User: How does a small helical binder hold a surface made mostly of leucine, valine and aromatic side chains, with only scattered charges? The site is on a family 2 glycosyl transferase from Bacteroidota, and the minibinder has 69 residues.

Target: MKVSIIIPTFKDWDRLNLCLQALQHQTYSHDLFEVIVVNNAPEDLKPRDLAIPENGTVINEFKPGSYAARNAALAICKGSIVGFTDSDCVPDKNWIRNAVEYFKEHPETERIGGAIQIFYKERRPSKVELYDKIFAFPQKAYVQSGNAVTANMFTYTESFNKIGLFDSNLLSGGDYQWGKRAYLAGSKIDYVPNVLVKHPARPSVKELVIKAKRVGKGQAKFSKNKSNESFGLLKLLSLFKPRLWEIKMIFQKEHNIGLVNKLYLVFLRHYIVLVGDLSRIRN

Starting binder: SPDPPAIVAEKKYLYGAYYFLTVGEEKFIEEMKELYEKNKDGMDDDDKEFLQGYVETVRALSRIKKKLL

Structure prediction before any mutation:
């Protein structure tokens, strides 16, 4: 089965190079997959020493946003299966092979959400890195809701003919919006933990805030397009309700986090959520 | 109950901005400034960014509250 791997990139050639090196070492036959990199900053020219595999191509997309970039690759891809990852991800050596084998063994499955393993800068993670391990990519939970993030998702290419493309006007949440359409169309998705990519933990609170603001701005566009909602005092108060499920996630034994750090993470989570909510309200 | 200050402190931390909306932004900000002054020598750049950003976010939400009232 032929696979197209789609990777949007924006001013991040160094981490993309590590991603492409991991794609050079895939155990799936290189004659059976292609790599399409989409440079979403065309003025930032591809380095001459970029480790593009023999089966790789770099194209440009001028319309801002990673979903516009992914759509550009979808328009030219030749595989019957498409896989998505990000330029800062490092796919496992069996990533493509395990996805293809899963589709062959489960003909009713139309989409795969794969595992995303957070890795740290140092052997011992910082409090910020622990936060990101817990909250960055709850992929199993997303799949239970019928969605997967494009950091690790495989689907049949024909699904984009049936369901349509990503909404290229969304700067954030386009994977959720597309996944919802796919779910409503009856597209079955499975969580497949051996379809694995590694993702670096965010290194600082500043980086967590940048992400939260971007996600909140994207949610504002979705809310305006979906309903005529007004913001009132009761809605403001609802932003401050305790999130017991998130507290439970922090306290899970498998994280092996001391009590002081658990308490720090509870308050850090509340802060980051409020940042996103404020961004959504302002936009 | 013999420990009302501990119960009040727990409510402040679990319902921080709800408490802010009922008690006032000024008291929340005063408590955060005291926390900073007591602990600043042990705080790294992320701790400082977190605390300062929390105060700024609560101030922004207070302005929205004033428009709604």
């Amino acid at each position: 089965m032929k696979v197209s791997i789609i990777i949007p990139t924006f001013k991040d050639w160094d981490r993309l190079n590590l991603c492409l090196q991991a794609l050079q070492h895939q155990t799936y036959s290189h004659d059976l997959f292609e790599v399409i990199v989409v440079n979403n900053a065309p003025e930032d020219l591809k380095p001459r020493d970029l480790a593009i595999p023999e089966n790789g191509t770099v194209i440009n997309e001028f319309k801002p946003g990673s979903y516009a970039a992914r759509n550009a690759a979808l328009a030219i891809c030749k595989g019957s299966i498409v896989g998505f990852t990000d330029s800062d991800c490092v796919p496992d050596k069996n990533w493509i092979r395990n996805a293809v084998e899963y589709f062959k063994e489960h003909p009713e499955t139309e989409r795969i959400g794969g595992a995303i393993q957070i890795f740290y800068k140092e052997r011992r993670p910082s409090k910020v890195e622990l936060y990101d391990k817990i909250f960055a990519f709850p992929q199993k939970a997303y799949v239970q809701s019928g969605n997967a993030v494009t950091a690790n998702m495989f689907t049949y290419t024909e699904s984009f003919n049936k369901i349509g493309l990503f909404d290229s006007n969304l700067l954030s949440g386009g994977d959720y919006q597309w996944g919802k359409r796919a779910y409503l169309a009856g597209s079955k998705i499975d969580y497949v933990p051996n379809v694995l990519v590694k993702h670096p933990a965010r290194p600082s609170v500043k980086e967590l805030v940048i992400k939260a603001k971007r996600v909140g701005k994207g949610q504002a566009k979705f809310s305006k397009n979906k309903s005529n909602e007004s913001f009132g005092l009761l809605k403001l108060l609802s932003l401050f309700k305790p999130r017991l499920w998130e507290i439970k996630m922090i306290f899970q034994k498998e994280h092996n986090i001391g009590l002081v750090n658990k308490l720090y993470l509870v308050f850090l989570r509340h802060y980051i959520v409020l940042v996103g909510d404020l961004s959504r309200i302002r936009n | 109950s013999p420990d009302p200050p501990a119960i009040v402190a727990e409510k402040k931390y679990l319902y921080g901005a709800y408490y802010f909306l009922t008690v006032g932004e000024e008291k929340f900000i005063e408590e955060m400034k005291e926390l900073y002054e007591k602990n600043k020598d042990g705080m790294d750049d992320d701790d400082k960014e977190f605390l300062q950003g929390y105060v700024e976010t609560v101030r922004a939400l207070s302005r929205i509250k004033k428009k709604l009232l």

Advisor: Such a surface calls for matching shapes to exclude water, while leaving no buried polar group without a partner. All the structures and outcomes here are computed predictions, untested by experiment.

User: I only have budget for variants predicted to improve binding. Does L51F with L61F qualify? Both are in binder helix 3, where Leu51 has no lasting target contact and Leu61 rests on the target's Phe240 and Leu274.

Advisor: It qualifies; predicted binding goes up, and this variant becomes the parent. Phe61 gives up Phe240 but spreads across the target's Leu236, Leu239, Leu274, Asp277, Leu278 and Ile281, while Phe51 stays off the target. The larger ring probably fills this mostly nonpolar patch better, though the two mutations share the credit.

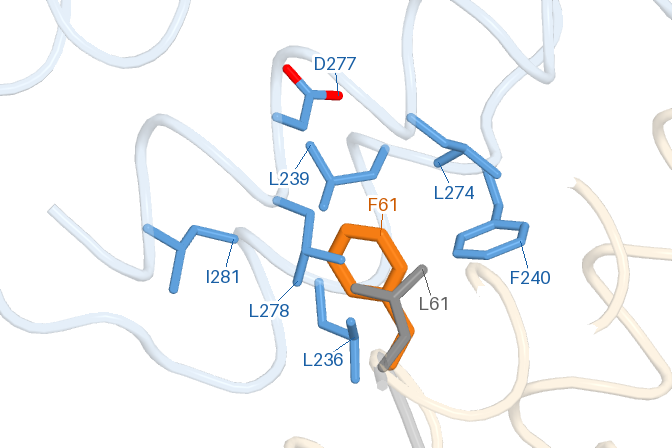
L61F beside target residues including Leu236, Leu239 and Leu274, with the old side chain gray, the new one orange and the target's residues blue. Dashes in these pictures mark polar contacts in a single prediction; the discussion ignores those that don't recur across predictions.

User: Would E10M with K65L strengthen the modelled grip? Glu10, in helix 1, makes no regular target contact, and Lys65, in helix 3, lies against the target's Leu236.

Advisor: Yes, predicted binding strengthens, and both mutations carry forward. Met10 reaches the target's Phe267, and Leu65 keeps Leu236. The binder's Pro5 and Ala6 now meet Tyr264, and its Tyr13 hydrogen-bonds to the Phe240 backbone, although its Tyr54 loses a hydrogen bond to His270. Removing charges beside greasy residues plausibly helps, but neither mutation is tested alone.

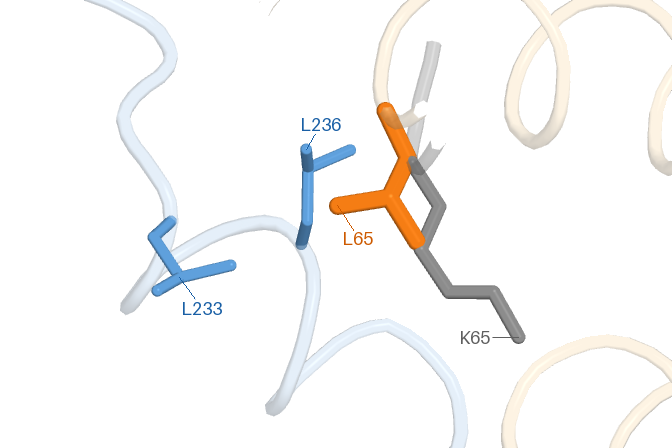
K65L with the target's Leu233 and Leu236.

User: Would you expect D46T with F61Y to loosen the hold? Asp46, in helix 3, touches the target's Val128, Ser204 and Val205 and hydrogen-bonds to the Val205 backbone. Phe61 occupies its patch, which now includes Phe231.

Advisor: Yes, the predicted hold loosens sharply, so the parent stays. No reliable binding arrangement emerges from which to read contacts. Threonine may not reproduce the aspartate's hydrogen bond, or tyrosine may bury an unpaired hydroxyl.

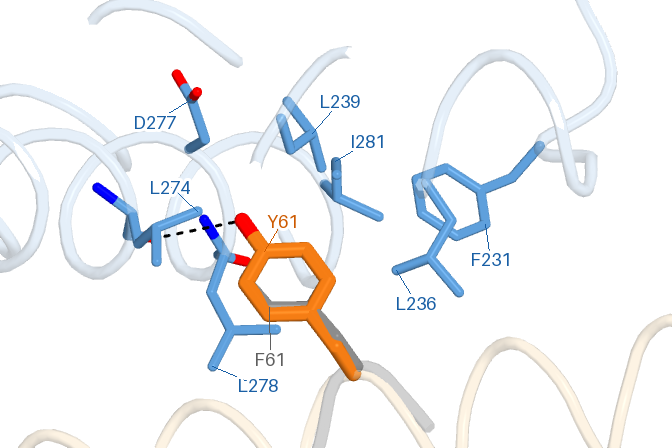
F61Y amid target residues including Phe231, Leu236, Leu239 and Leu274.

User: Does F51L with F61L earn a place in my budget? It restores both leucines, replacing one ring that is off the target and another that covers the patch around Leu274.

Advisor: It doesn't; predicted binding falls steeply. Leu61 reaches only the target's Phe240 and Leu278, Leu51 remains out of contact, and the binder's Tyr13 loses Phe240. This supports keeping the phenylalanines, probably for the coverage at 61, without separating their effects.

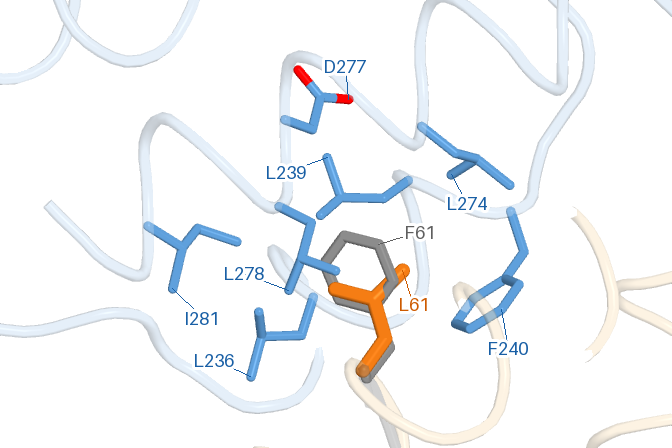
F61L with target residues including Phe240, Leu274 and Leu278.

User: Would M32A strengthen the predicted grip? Met32 sits in helix 2, with no persistent target contact.

Advisor: No, the modelled grip is much weaker. Ala32 is also off the target, yet the binder's Pro5 loses Tyr264, and its Ala9 and Tyr13 lose Phe267. Methionine may support the packing that positions helix 1, though that is only an inference.

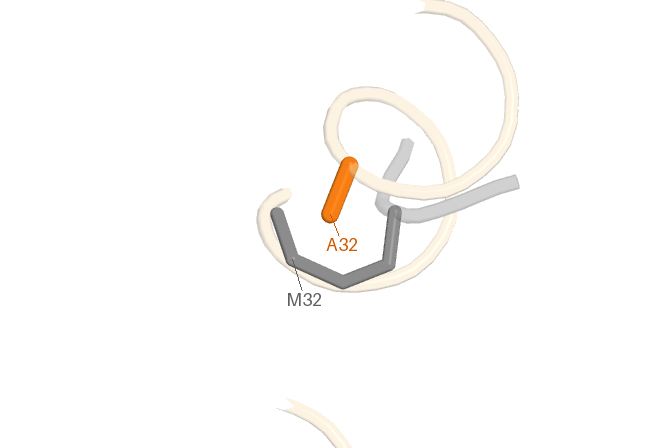
M32A, with no target residue near enough to draw.

User: Would you expect G16A to loosen the hold? Gly16, in helix 1, just grazes the target's Phe240.

Advisor: Yes, it is predicted to loosen considerably. Ala16 finds no stable contact. The binder's Phe61 picks up Phe240, but its Pro5 and Ala6 leave Tyr264 and its Tyr13 leaves Phe267. In this parent, the added methyl may change how helix 1 settles.

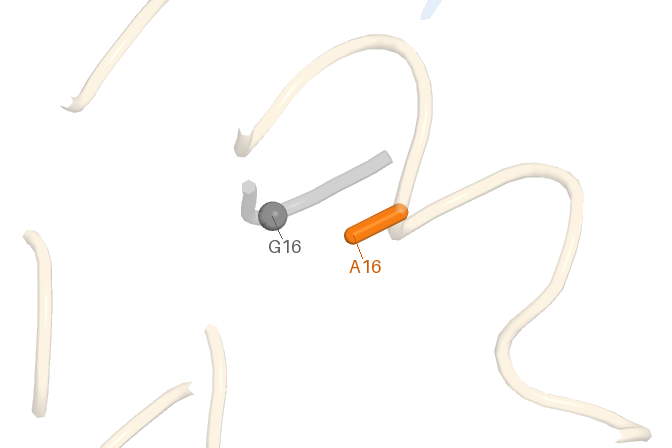
G16A, with the old binder laid onto the new pose and no target residue close enough to show.

User: Is A9V worth my budget? Ala9, also in helix 1, lies against the target's Phe267.

Advisor: It isn't; computed binding drops a long way. Val9 loses that contact. The binder's Leu14 meets Phe267 and its Ile7 meets Tyr264, while its Tyr13 loses both packing and hydrogen bonding with Phe240. The branched side chain probably fits poorly here and displaces the helix.

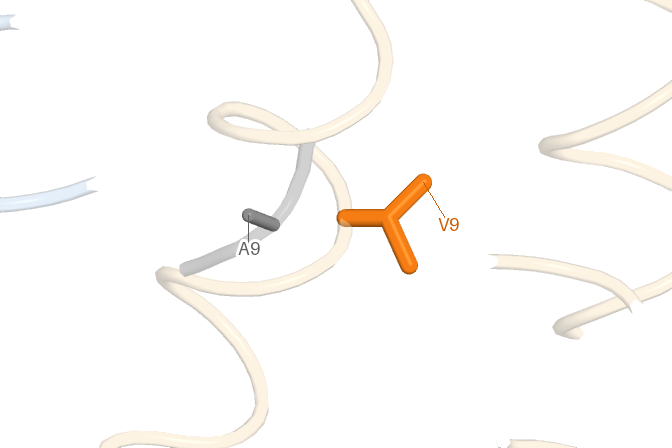
A9V, with the old binder superposed on the new pose and no target residue within drawing range.

User: Would F20H with D46I strengthen the modelled grip? Phe20, in helix 1, touches the target's Leu236, Leu239 and Phe240, and Asp46 has its hydrogen bond to Val205.

Advisor: No, predicted binding is far weaker, with no dependable placement of the binder. Histidine brings polarity to a greasy patch, and isoleucine's side chain cannot hydrogen-bond. Either could be responsible.

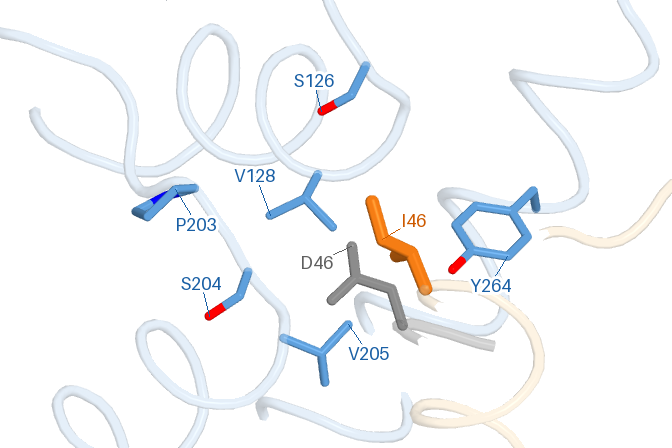
D46I near target residues including Val128, Ser204 and Val205.

User: Would you expect F20Y with F61Q to loosen the hold? Both of these binder rings contact the target's Leu236 and Leu239.

Advisor: Yes, the predicted hold is far looser, and the binder shifts. Tyr20 has no consistent contact, and Gln61 touches only Leu239 and Phe240. The binder's Tyr54 regains its hydrogen bond to His270, but its Met10 leaves Phe267. Both mutations add polar groups, which this hydrophobic stretch probably accommodates badly.

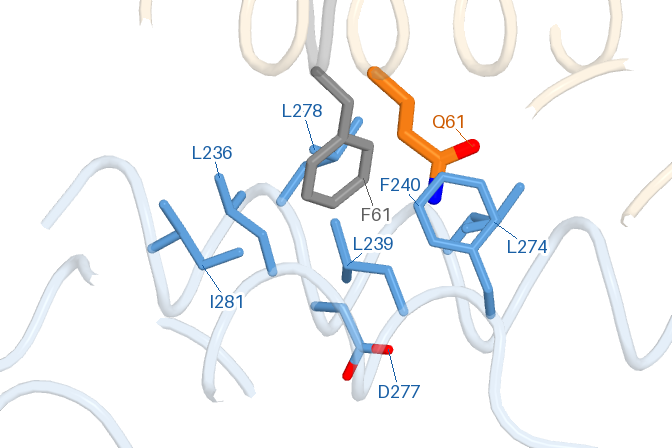
F61Q with target residues including Leu236, Leu239 and Phe240.

User: Does V23L qualify for my budget? Val23 is in a binder loop and doesn't regularly touch the target.

Advisor: It qualifies; predicted binding rises, making this the new parent. Leu23 is off the target too, so the contacts don't explain the gain.

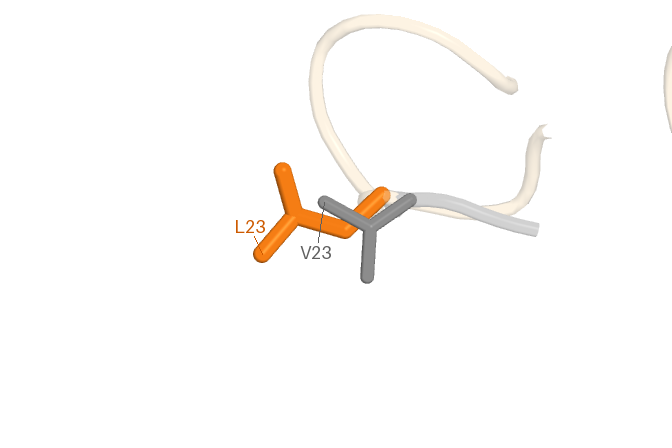
V23L, with no target residue close enough to appear.

User: Would D46M with V58I strengthen the predicted grip? Asp46 sits against the target's Val128, Ser204 and Val205, and Val58, in helix 3, touches its Phe240.

Advisor: No, the modelled grip weakens greatly, and the binder's position is uncertain. Methionine cannot replace the carboxylate's hydrogen bond, and isoleucine might crowd Phe240. Every replacement of Asp46 so far fares badly, but always alongside another mutation.

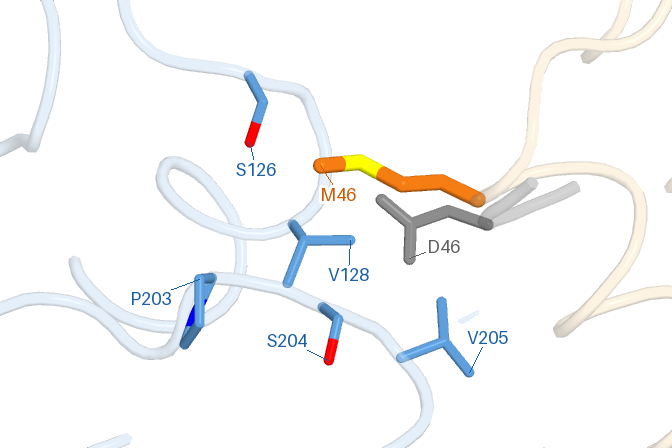
D46M beside target residues including Val128, Ser204 and Val205.

User: Would you expect G16L to loosen the hold? It replaces the glycine that skims the target's Phe240.

Advisor: Yes, a large loss of binding is predicted. Leu16 does contact Phe240, as does the binder's Phe61, but its Tyr13 and Ala17 lose that ring and its Phe20 loses Leu236. Leucine seems to gain its contact at its neighbours' expense.

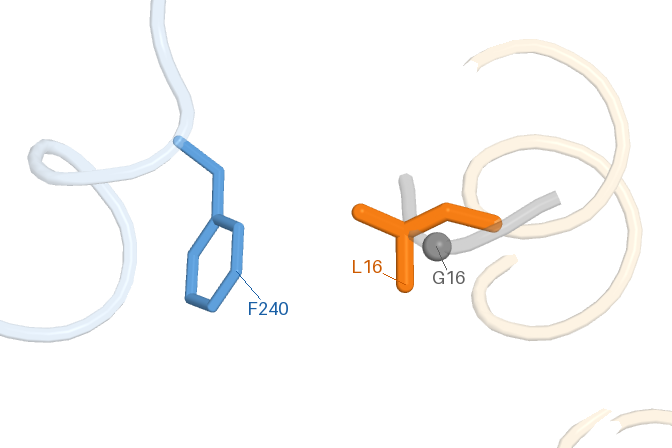
G16L and the target's Phe240.

User: Would T57D with L65F make the cut for my budget? In helix 3, Thr57 rests on the target's Leu274 and Leu65 on its Leu236.

Advisor: It wouldn't; predicted binding plunges, and no trustworthy complex is modelled. Aspartate would put a charge against leucine, which is a plausible cause, but the bulk of Phe65 could also matter.

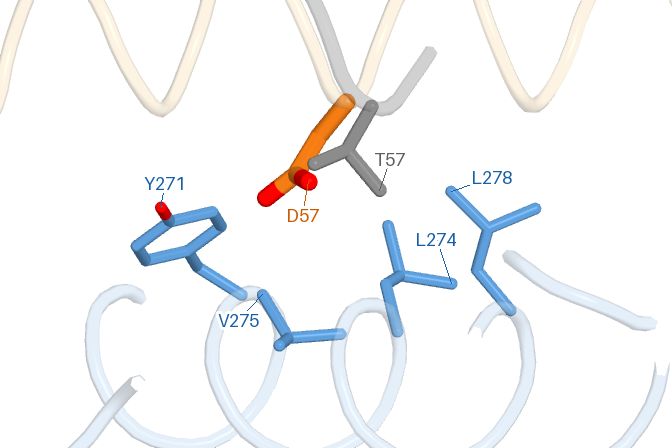
T57D, with the variant laid onto the parent's pose beside the target's Tyr271, Leu274, Val275 and Leu278.

User: Would G16A with L21F strengthen the modelled grip? In helix 1, Gly16 brushes the target's Phe240 and Leu21 touches its Leu237.

Advisor: No, predicted binding stays roughly where it was, and the parent is kept. Ala16 contacts Phe240, Phe21 spans Leu237 and Phe240, and the binder's Tyr54 hydrogen-bonds to His270. The cost of alanine at 16 therefore seems to depend on context. Phe21 may compensate, though this parent also carries Leu23.

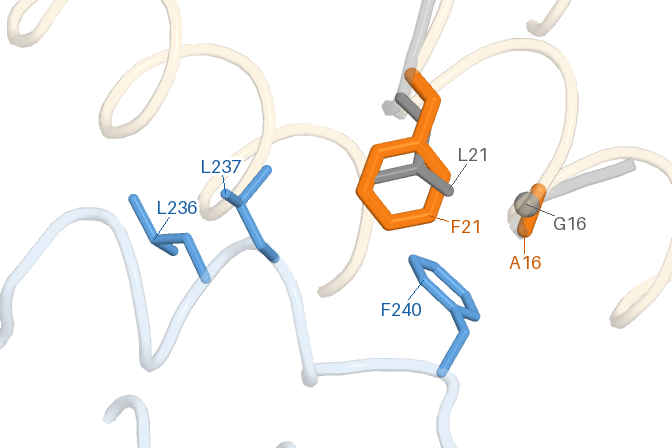
L21F and G16A with the target's Leu236, Leu237 and Phe240.

User: Which design comes out best overall?

Advisor: The one carrying E10M, V23L, L51F, L61F and K65L. It is predicted to bind far better than the start, with a confidently modelled interface.

Final binder: SPDPPAIVAMKKYLYGAYYFLTLGEEKFIEEMKELYEKNKDGMDDDDKEFFQGYVETVRAFSRILKKLL

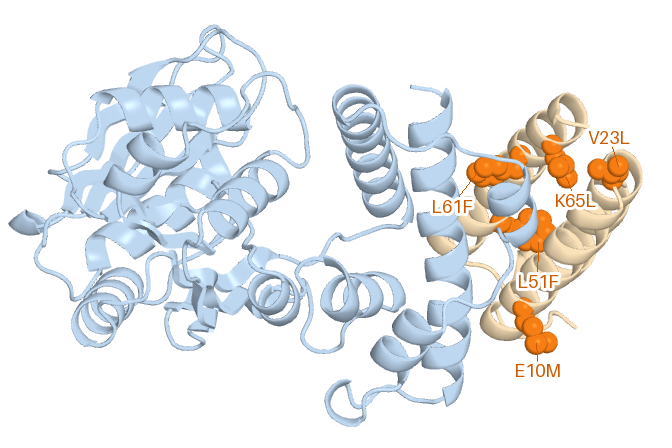
The whole final complex, with the target pale blue, the binder pale orange and side chains that differ from the start as orange spheres.

User: What does this target want from a binder?

Advisor: The predictions favor broad nonpolar coverage from two helices. On binder helix 3, that means Phe61 in the patch around the target's Leu236, Leu239 and Leu274, uncharged Thr57 on Leu274, and Leu65 on Leu236. On helix 1, it means Met10 on Phe267, Phe20 on Leu236, Leu239 and Phe240, and small residues at 9 and 16.

The favored design also has polar contacts: Asp46 and Tyr13 hydrogen-bond to the target's backbone, and Asp47 forms a salt bridge with its Lys127. Binder Phe50 lies among the target's Tyr264, Phe267 and Tyr271, though it and positions 13 and 47 are never varied.

The predictions disfavor valine at 9, leucine at 16 and trimming Met32. On the evidence of paired mutations only, they also argue against replacing Asp46, adding polarity at 20 or 61, and placing a charge at 57. Away from the interface they favor Leu23 and retain Phe51, so a residue can matter without touching the target.